# Fitting a minibinder to a Lactobacillus transcriptional regulator

A phenylalanine on a helix of the target, a Lactobacillus transcriptional regulator, presents its aromatic ring to the second and third helices of an 85-residue minibinder.

Target sequence: MSKIQEFIRDDIRKNPELKEQYEQVNLNLDASILVREMREDLGMTQKEFAKFVGKPQSTIGRIEAGSMNVSIGLINEIANAAHREVKLVLV

Starting binder: STPLEKRKAARAEKRLAELLEFVQKEGVTDEQLEDKALEALHALREAGTPAAVKKQREIVAELLALERGIPIEEVKANIAKIIQQ

Predicted starting complex, target first:
Amino acid sequence: MSKIQEFIRDDIRKNPELKEQYEQVNLNLDASILVREMREDLGMTQKEFAKFVGKPQSTIGRIEAGSMNVSIGLINEIANAAHREVKLVLV
Amino acid sequence: STPLEKRKAARAEKRLAELLEFVQKEGVTDEQLEDKALEALHALREAGTPAAVKKQREIVAELLALERGIPIEEVKANIAKIIQQ
């Protein structure tokens, strides 16, 4: 277990309601990485990618920085513009 | 706020300043960055103010990003932005 994972585990043990908050952080990071990977697979800068998918550059920047909760609709629009399909799975 | 709360807030600010200086360095390994950021994270946890909690969560996200393979120089830049707001 990594040191950051131990830090998170300790927080949750002391304060169980933090589990959902850390899960949200992980979900925002998942979205950030997906958008970055789609953009990098196309060989584009954030500015170029924003124009390509029809979104403000600031929106792409905030998603890739992990600073917003990305709606399912927004992820789907970006993915479709990048010729990808979205599937949702529960684990 | 109490004198204890003020001391905890001051420690958190000191650790954040040290982390900010640290992320300016070249040649830092992933492990070194994680260790330095964790010093700040522990101080932020102890301070527990709304501002400290917000920075704690944002820095945690950057360390998770580092673990997931986001380039260290991007993680360092993001941490600097978080500290400076």

All structures and outcomes here are computed rather than measured, so real binding may differ. Each design alters the current lead, initially the starting binder. Replaced residues are always the binder's, and the partners they touch are the target's.

## 1. Alanine 65 to tryptophan, arginine 68 to valine

The binder's Ala65 grazes Leu29, while Arg68 forms a salt bridge with Asp30 and rests on Ile33. Is predicted binding increased, decreased or unchanged by these replacements?

Decreased. Trp65 lies against Leu29, Ser32, Ile33, Glu64 and the target's Ala65, but Val68 makes no lasting contact. The added surface may not repay the lost salt bridge.

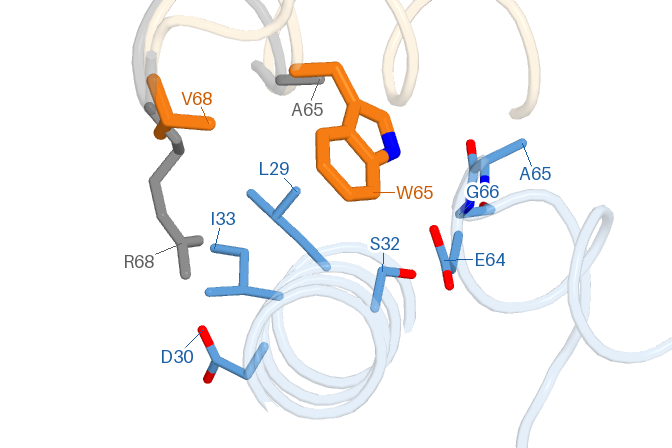
Alanine 65 to tryptophan and arginine 68 to valine, with old side chains gray, new ones orange and target residues, including Leu29, Asp30 and Ile33, blue. These views use one predicted model apiece and draw its polar contacts as dashes; the description keeps to bonds found in a majority of the models.

## 2. Aspartate 35 to serine, alanine 65 to tyrosine

Asp35 pairs with Lys3, and the binder's Ala65 just reaches Leu29. Does this design model as a stronger binder, a weaker one, or neither?

Neither, roughly. Tyr65 covers Leu29 and Ile33 and hydrogen-bonds to Ser32 and the target's backbone, while Ser35 gives up the salt bridge. Gain and loss may cancel.

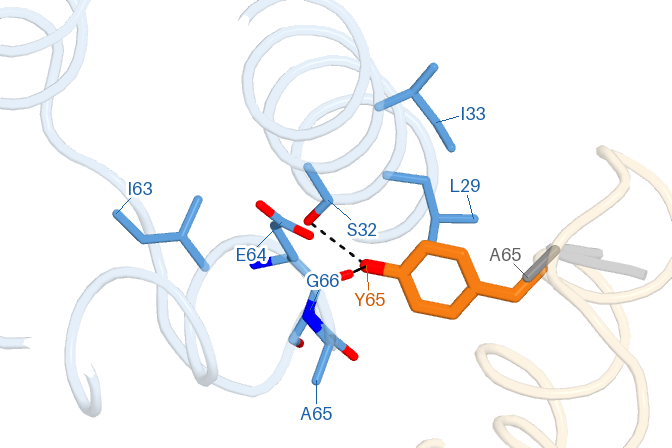
Alanine 65 to tyrosine, beside target Leu29, Ser32 and Ile33.

## 3. Arginine 45 to lysine, glutamate 67 to aspartate

Arg45 leans on Phe7, hydrogen-bonds to its backbone and pairs with Asp11, close to the positive Lys14. Glu67 hydrogen-bonds to Ser2 and Gln5. How do the replacements look for binding?

Unremarkable, with predicted binding about the same. Lys45 keeps Asp11 and Asp67 keeps Ser2. Preserving both charges perhaps makes the other losses tolerable.

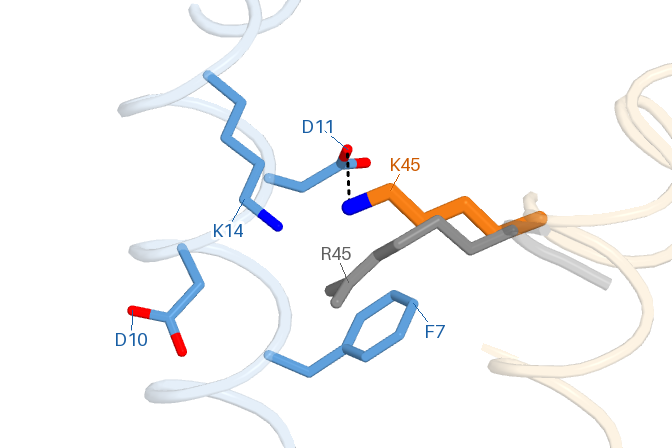
Arginine 45 to lysine, near target Phe7, Asp11 and Lys14.

## 4. Glutamate 31 to arginine, glutamate 34 to lysine

On the second helix, Glu31 brushes Lys3 and Glu34 hydrogen-bonds to the backbone of Ile4. Does reversing their charges make the binder less sticky?

No, it is predicted to be about equally sticky. Arg31 finds no steady partner and Lys34 only skims Ile4. The binder's Leu38 and Glu67 settle against Ile4, possibly offsetting the lost bond.

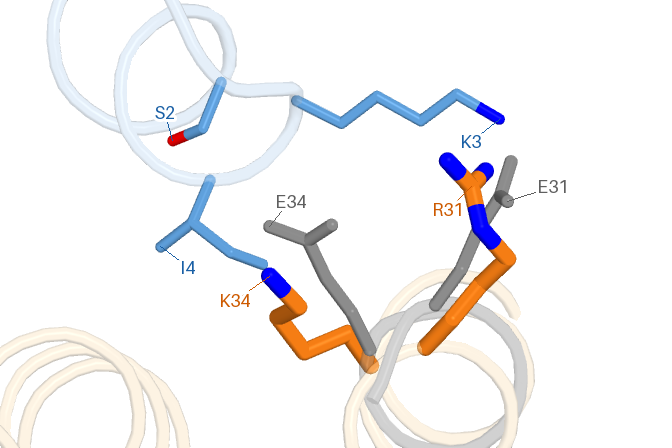
Glutamate 31 to arginine and glutamate 34 to lysine, with target Ser2, Lys3 and Ile4.

## 5. Arginine 45 to glutamate, leucine 64 to lysine

Arg45 pairs with Asp11, and Leu64, on the third helix, nestles against Ile4 and Ile8. How does binding shift, if at all?

It shifts downward in the prediction. Glu45 pairs with Lys14 but sits near the negative Asp11, and Lys64 makes only glancing contacts. Charge repulsion and lost hydrophobic packing could both contribute.

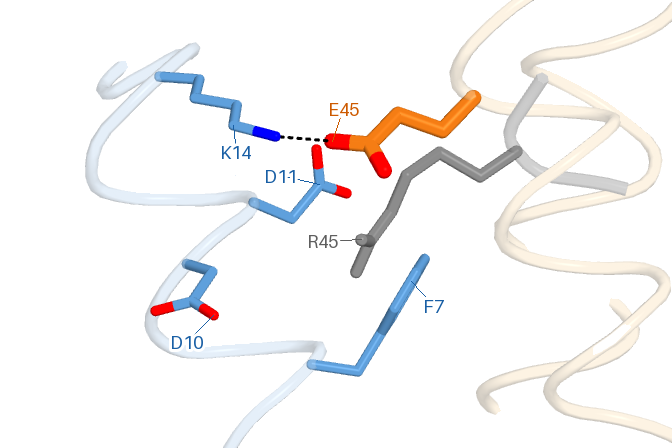
Arginine 45 to glutamate, near target Phe7, Asp11 and Lys14.

## 6. Histidine 42 to phenylalanine, arginine 68 to aspartate

His42 lies against Phe7, and Arg68 bridges to Asp30. Are these replacements expected to increase affinity?

No, a decrease is expected. Phe42 still meets Phe7 and Asp68 still meets Ile33, but an acid cannot replace arginine's salt bridge to Asp30, which is a plausible cost.

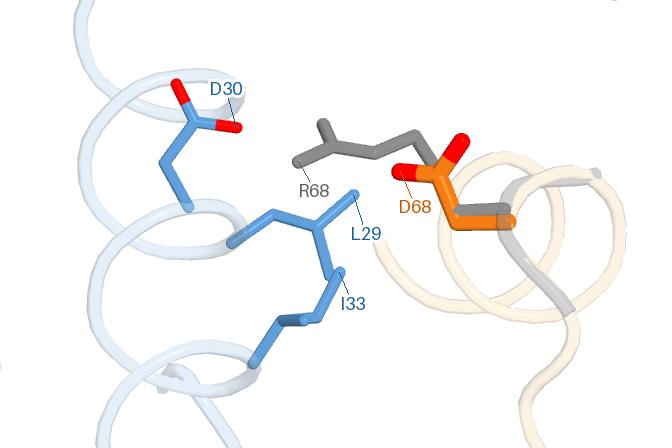
Arginine 68 to aspartate, with target Leu29, Asp30 and Ile33.

## 7. Arginine 45 to glutamine, alanine 61 to lysine

Arg45 touches Phe7 and Asp11 near Lys14, while the small Ala61 scarcely reaches Val25 and Leu29. Is modelled binding increased, decreased or unchanged?

Increased, and this design becomes the current lead. Gln45 stays on Phe7 and hydrogen-bonds to Asp11 without placing a positive charge near Lys14. Lys61 lies along Val25 and bonds to the backbone of the target's Ala65. Either the relieved repulsion or the longer reach may help, and both replacements carry forward.

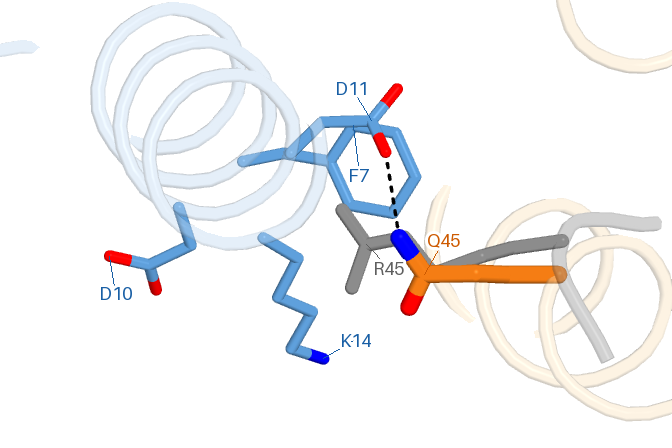
Arginine 45 to glutamine, near target Phe7, Asp11 and Lys14.

## 8. Glutamine 56 to leucine, arginine 57 to asparagine

In the current lead, Gln56 touches Phe7 and hydrogen-bonds to Asp11, while Arg57 grazes Leu18, Gln21 and Tyr22. Is the prediction a stronger binder, a weaker binder or no change?

Essentially no change. Leu56 cannot bond to Asp11, but Asn57 gains a hydrogen bond to Gln21, perhaps an even trade.

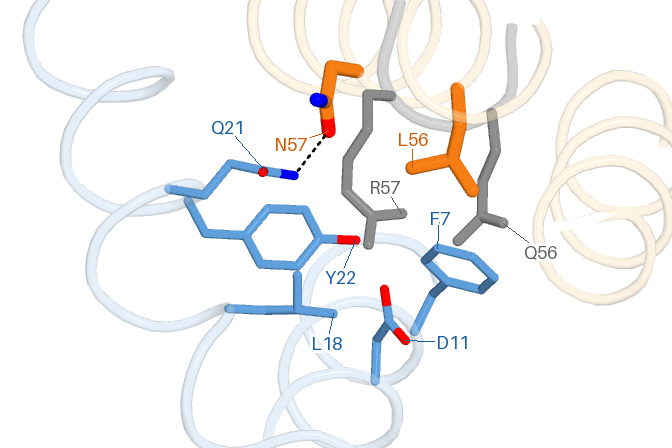
Glutamine 56 to leucine and arginine 57 to asparagine, with target Phe7, Asp11, Gln21 and Tyr22.

## 9. Glutamate 34 to isoleucine, glutamate 62 to serine

Glu34 bonds to the backbone of Ile4, and Glu62 brushes the target's Ala65. What is the outlook for binding?

Poor, as predicted binding deteriorates. Ile34 touches Ile4 without a hydrogen bond, and Ser62 has no steady partner. The binder's Lys61, Glu67 and Glu74 also lose polar contacts, so the cost may be spread across the interface.

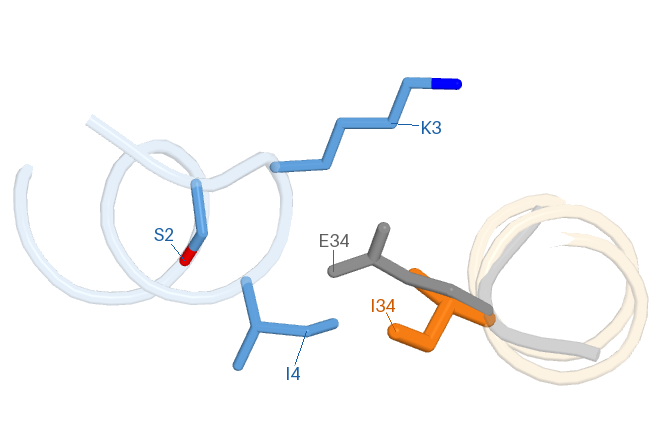
Glutamate 34 to isoleucine, beside target Ser2, Lys3 and Ile4.

## 10. Leucine 64 to glutamine, isoleucine 70 to alanine

Leu64 sits against Ile4, Ile8 and Leu29, and Ile70, in a loop, rests on Arg36. Does the binder become less sticky?

Yes, far less sticky in the prediction. Gln64 hydrogen-bonds to Asn26 but leaves Ile4, and Ala70 hardly reaches Arg36. New polar contacts seem a poor substitute for nonpolar packing here.

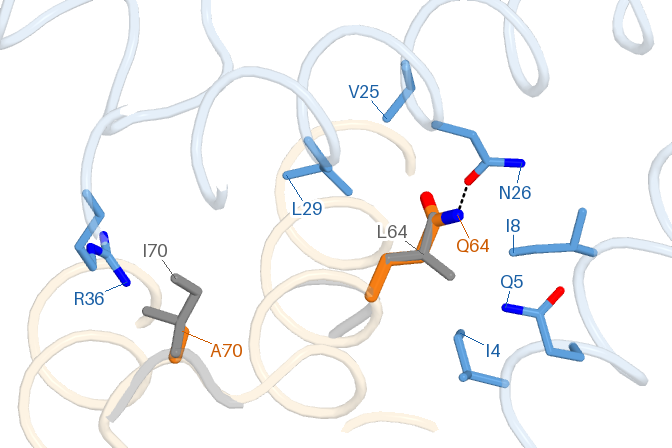
Leucine 64 to glutamine and isoleucine 70 to alanine, with target Ile4, Ile8, Asn26 and Arg36.

## 11. Lysine 61 to leucine, glutamate 62 to aspartate

Lys61 lies on Val25 and bonds to the backbone of the target's Ala65, which Glu62 skims. Which way, if any, does binding move?

Computed binding moves downward. Leu61 contacts Val25, Leu29 and Gly66, while Asp62 holds nothing steadily. Leucine has no side-chain amine to donate the backbone bond, which may explain the decline.

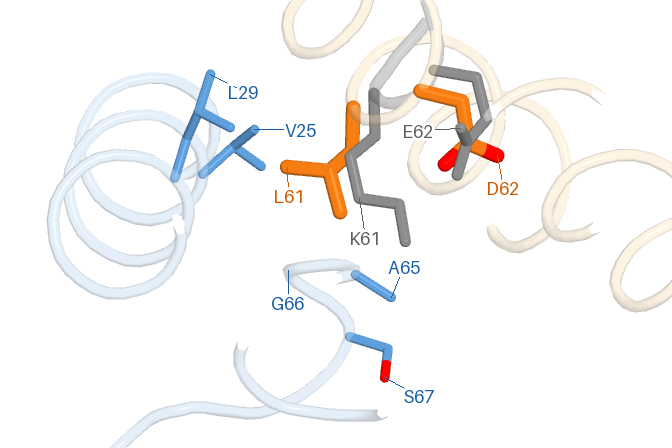
Lysine 61 to leucine and glutamate 62 to aspartate, near target Val25, Leu29 and Ala65.

## 12. Glutamine 45 to isoleucine, valine 60 to phenylalanine

Gln45 touches Phe7 and bonds to Asp11, while Val60 sits among Ile4, Phe7, Ile8 and Tyr22. Should we expect affinity to increase?

No, a large decrease is expected. Ile45 loses the Asp11 bond. Phe60 keeps valine's neighbours and adds Asp11, but the binder's Glu31, Glu34 and Leu41 lose contacts, suggesting that the bulky ring may push the second helix away.

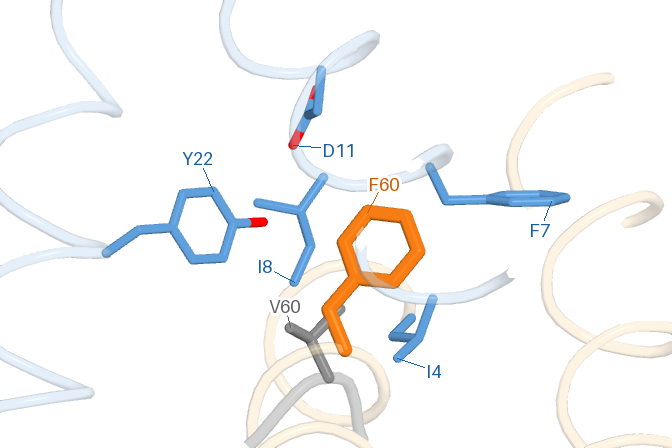
Valine 60 to phenylalanine, among target Ile4, Phe7, Ile8 and Tyr22.

## 13. Glutamate 31 to leucine, aspartate 35 to glutamate

Both original acids form salt bridges with Lys3 in the current lead. Does predicted binding increase, decrease or stay level?

It stays about level. Leu31 makes no lasting contact and Glu35 only grazes Lys3. These bridges appear to add little, as is common where water competes for charges.

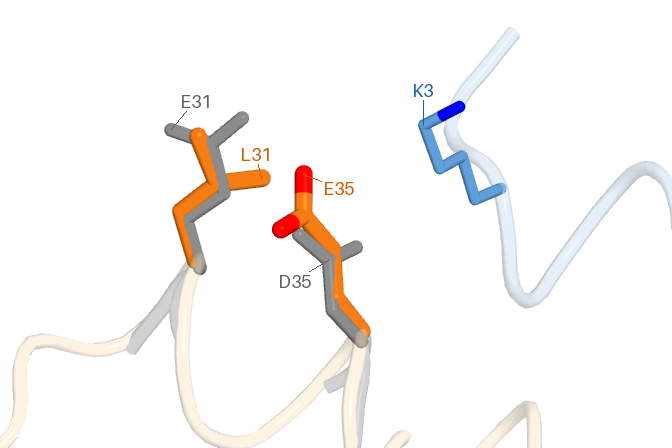
Glutamate 31 to leucine and aspartate 35 to glutamate, beside target Lys3.

## 14. Proline 3 to glutamate, arginine 57 to leucine

Pro3, in the binder's first helix, has no steady target contact, and Arg57 only brushes Leu18, Gln21 and Tyr22. Is the modelled binder stronger, weaker or the same?

Stronger, so both replacements join the current lead. Leu57 settles against Gln21, Tyr22 and Val25, and the binder's Gln56 regains a hydrogen bond to Tyr22. Leucine plausibly suits this largely nonpolar patch. Glu3 has no steady partner, though an indirect contribution cannot be excluded.

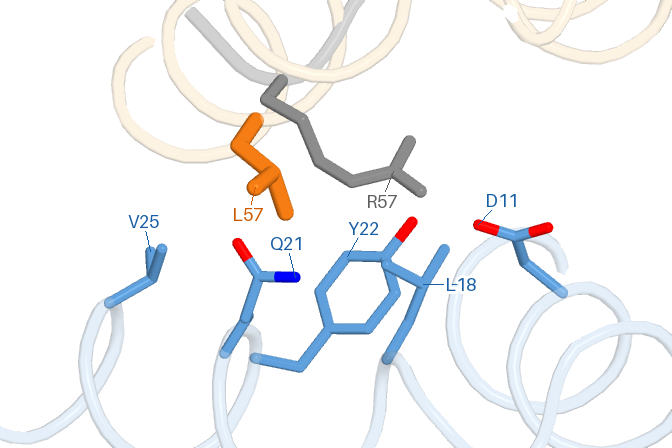
Arginine 57 to leucine, with target Gln21, Tyr22 and Val25.

## 15. Lysine 61 to glutamate, arginine 68 to methionine

Lys61 touches Val25 and Gly66 and bonds to the backbone of the target's Ala65, while Arg68 pairs with Asp30. How does this design look?

Poor, with weaker binding predicted. Glu61 keeps the packing but not the bond, and Met68 merely skims Leu29. Losing either positive group could be responsible.

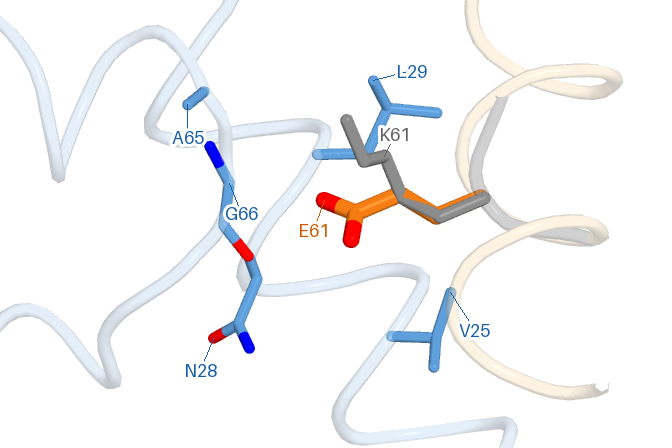
Lysine 61 to glutamate, near target Val25, Ala65 and Gly66.

## 16. Leucine 38 to glutamate, leucine 64 to tyrosine

Leu38 rests on Lys3 and Phe7, and Leu64 on Ile4 and Ile8. Does the binder lose stickiness?

Yes, it is computed to be less sticky. Glu38 leaves Phe7, while Tyr64 keeps Ile8 but trades Ile4 for Val25, Asn26 and Leu29. The binder's Glu34 also loses its backbone bond, suggesting a looser hold on the target's first helix.

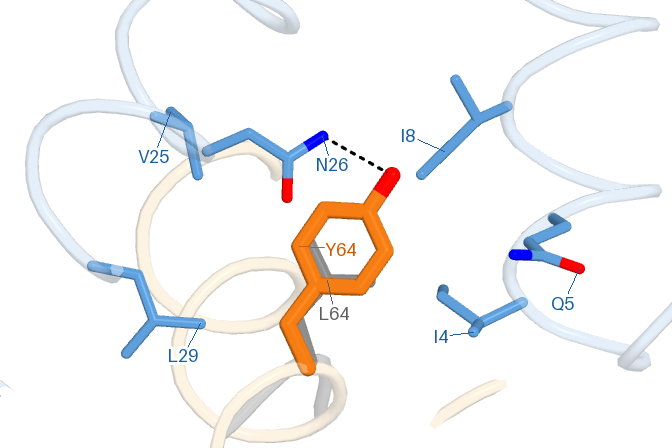
Leucine 64 to tyrosine, with target Ile4, Ile8, Val25 and Leu29.

## 17. Valine 60 to methionine, leucine 64 to threonine

Val60 and Leu64 share Ile4 and Ile8, and Val60 also meets Phe7 and Tyr22. How does binding shift, if at all?

The predicted shift is downward. Met60 exchanges Phe7 for Val25, and Thr64 leaves both isoleucines for Leu29. A longer chain beside a smaller, more polar one probably fits this hydrophobic surface less well.

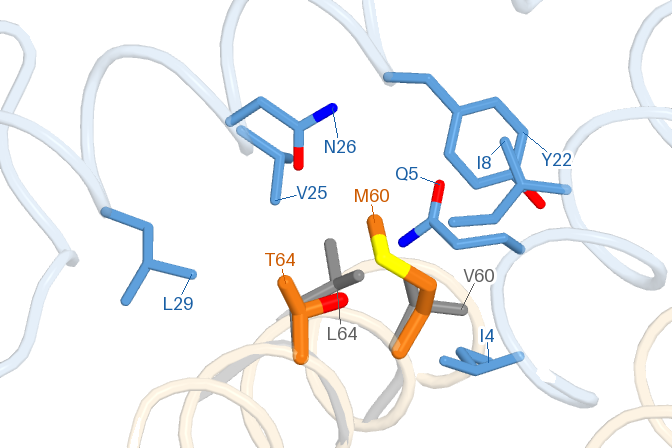
Valine 60 to methionine and leucine 64 to threonine, among target Ile4, Ile8, Tyr22 and Leu29.

## What this target wants from a binder

The best overall is design 14, predicted to bind far better than the start. It carries proline 3 to glutamate, arginine 45 to glutamine, arginine 57 to leucine and alanine 61 to lysine.

Final binder: STELEKRKAARAEKRLAELLEFVQKEGVTDEQLEDKALEALHALQEAGTPAAVKKQLEIVKELLALERGIPIEEVKANIAKIIQQ

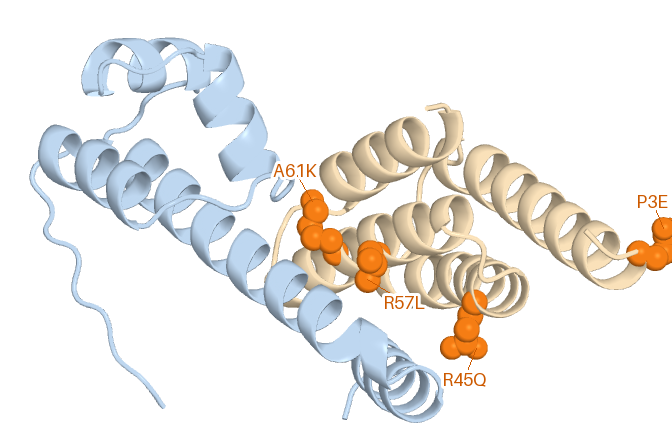
The final complex, with the target pale blue, the binder pale orange and side chains that differ from the start as orange spheres.

Because replacements come in pairs, lessons about single positions are inferences. The predictions favor a closely fitted aliphatic core, with the binder's Leu38, Leu41, Val60, Leu63 and Leu64 covering the target's Ile4, Phe7 and Ile8. The binder's Leu57 extends that core to Tyr22 and Val25.

Around the core, they favor polar binder side chains with specific target partners: a neutral glutamine at 45 for Asp11, a lysine at 61 for the backbone of Ala65, and an arginine at 68 for Asp30. The binder's acids facing Lys3 look more negotiable, and designs with an aromatic residue at binder position 65 show no net gain.

The predictions disfavor designs that enlarge the binder's Val60, put polar or charged groups in place of its Leu38 or Leu64, shrink its Ile70, or remove its positive side chains at 61 and 68.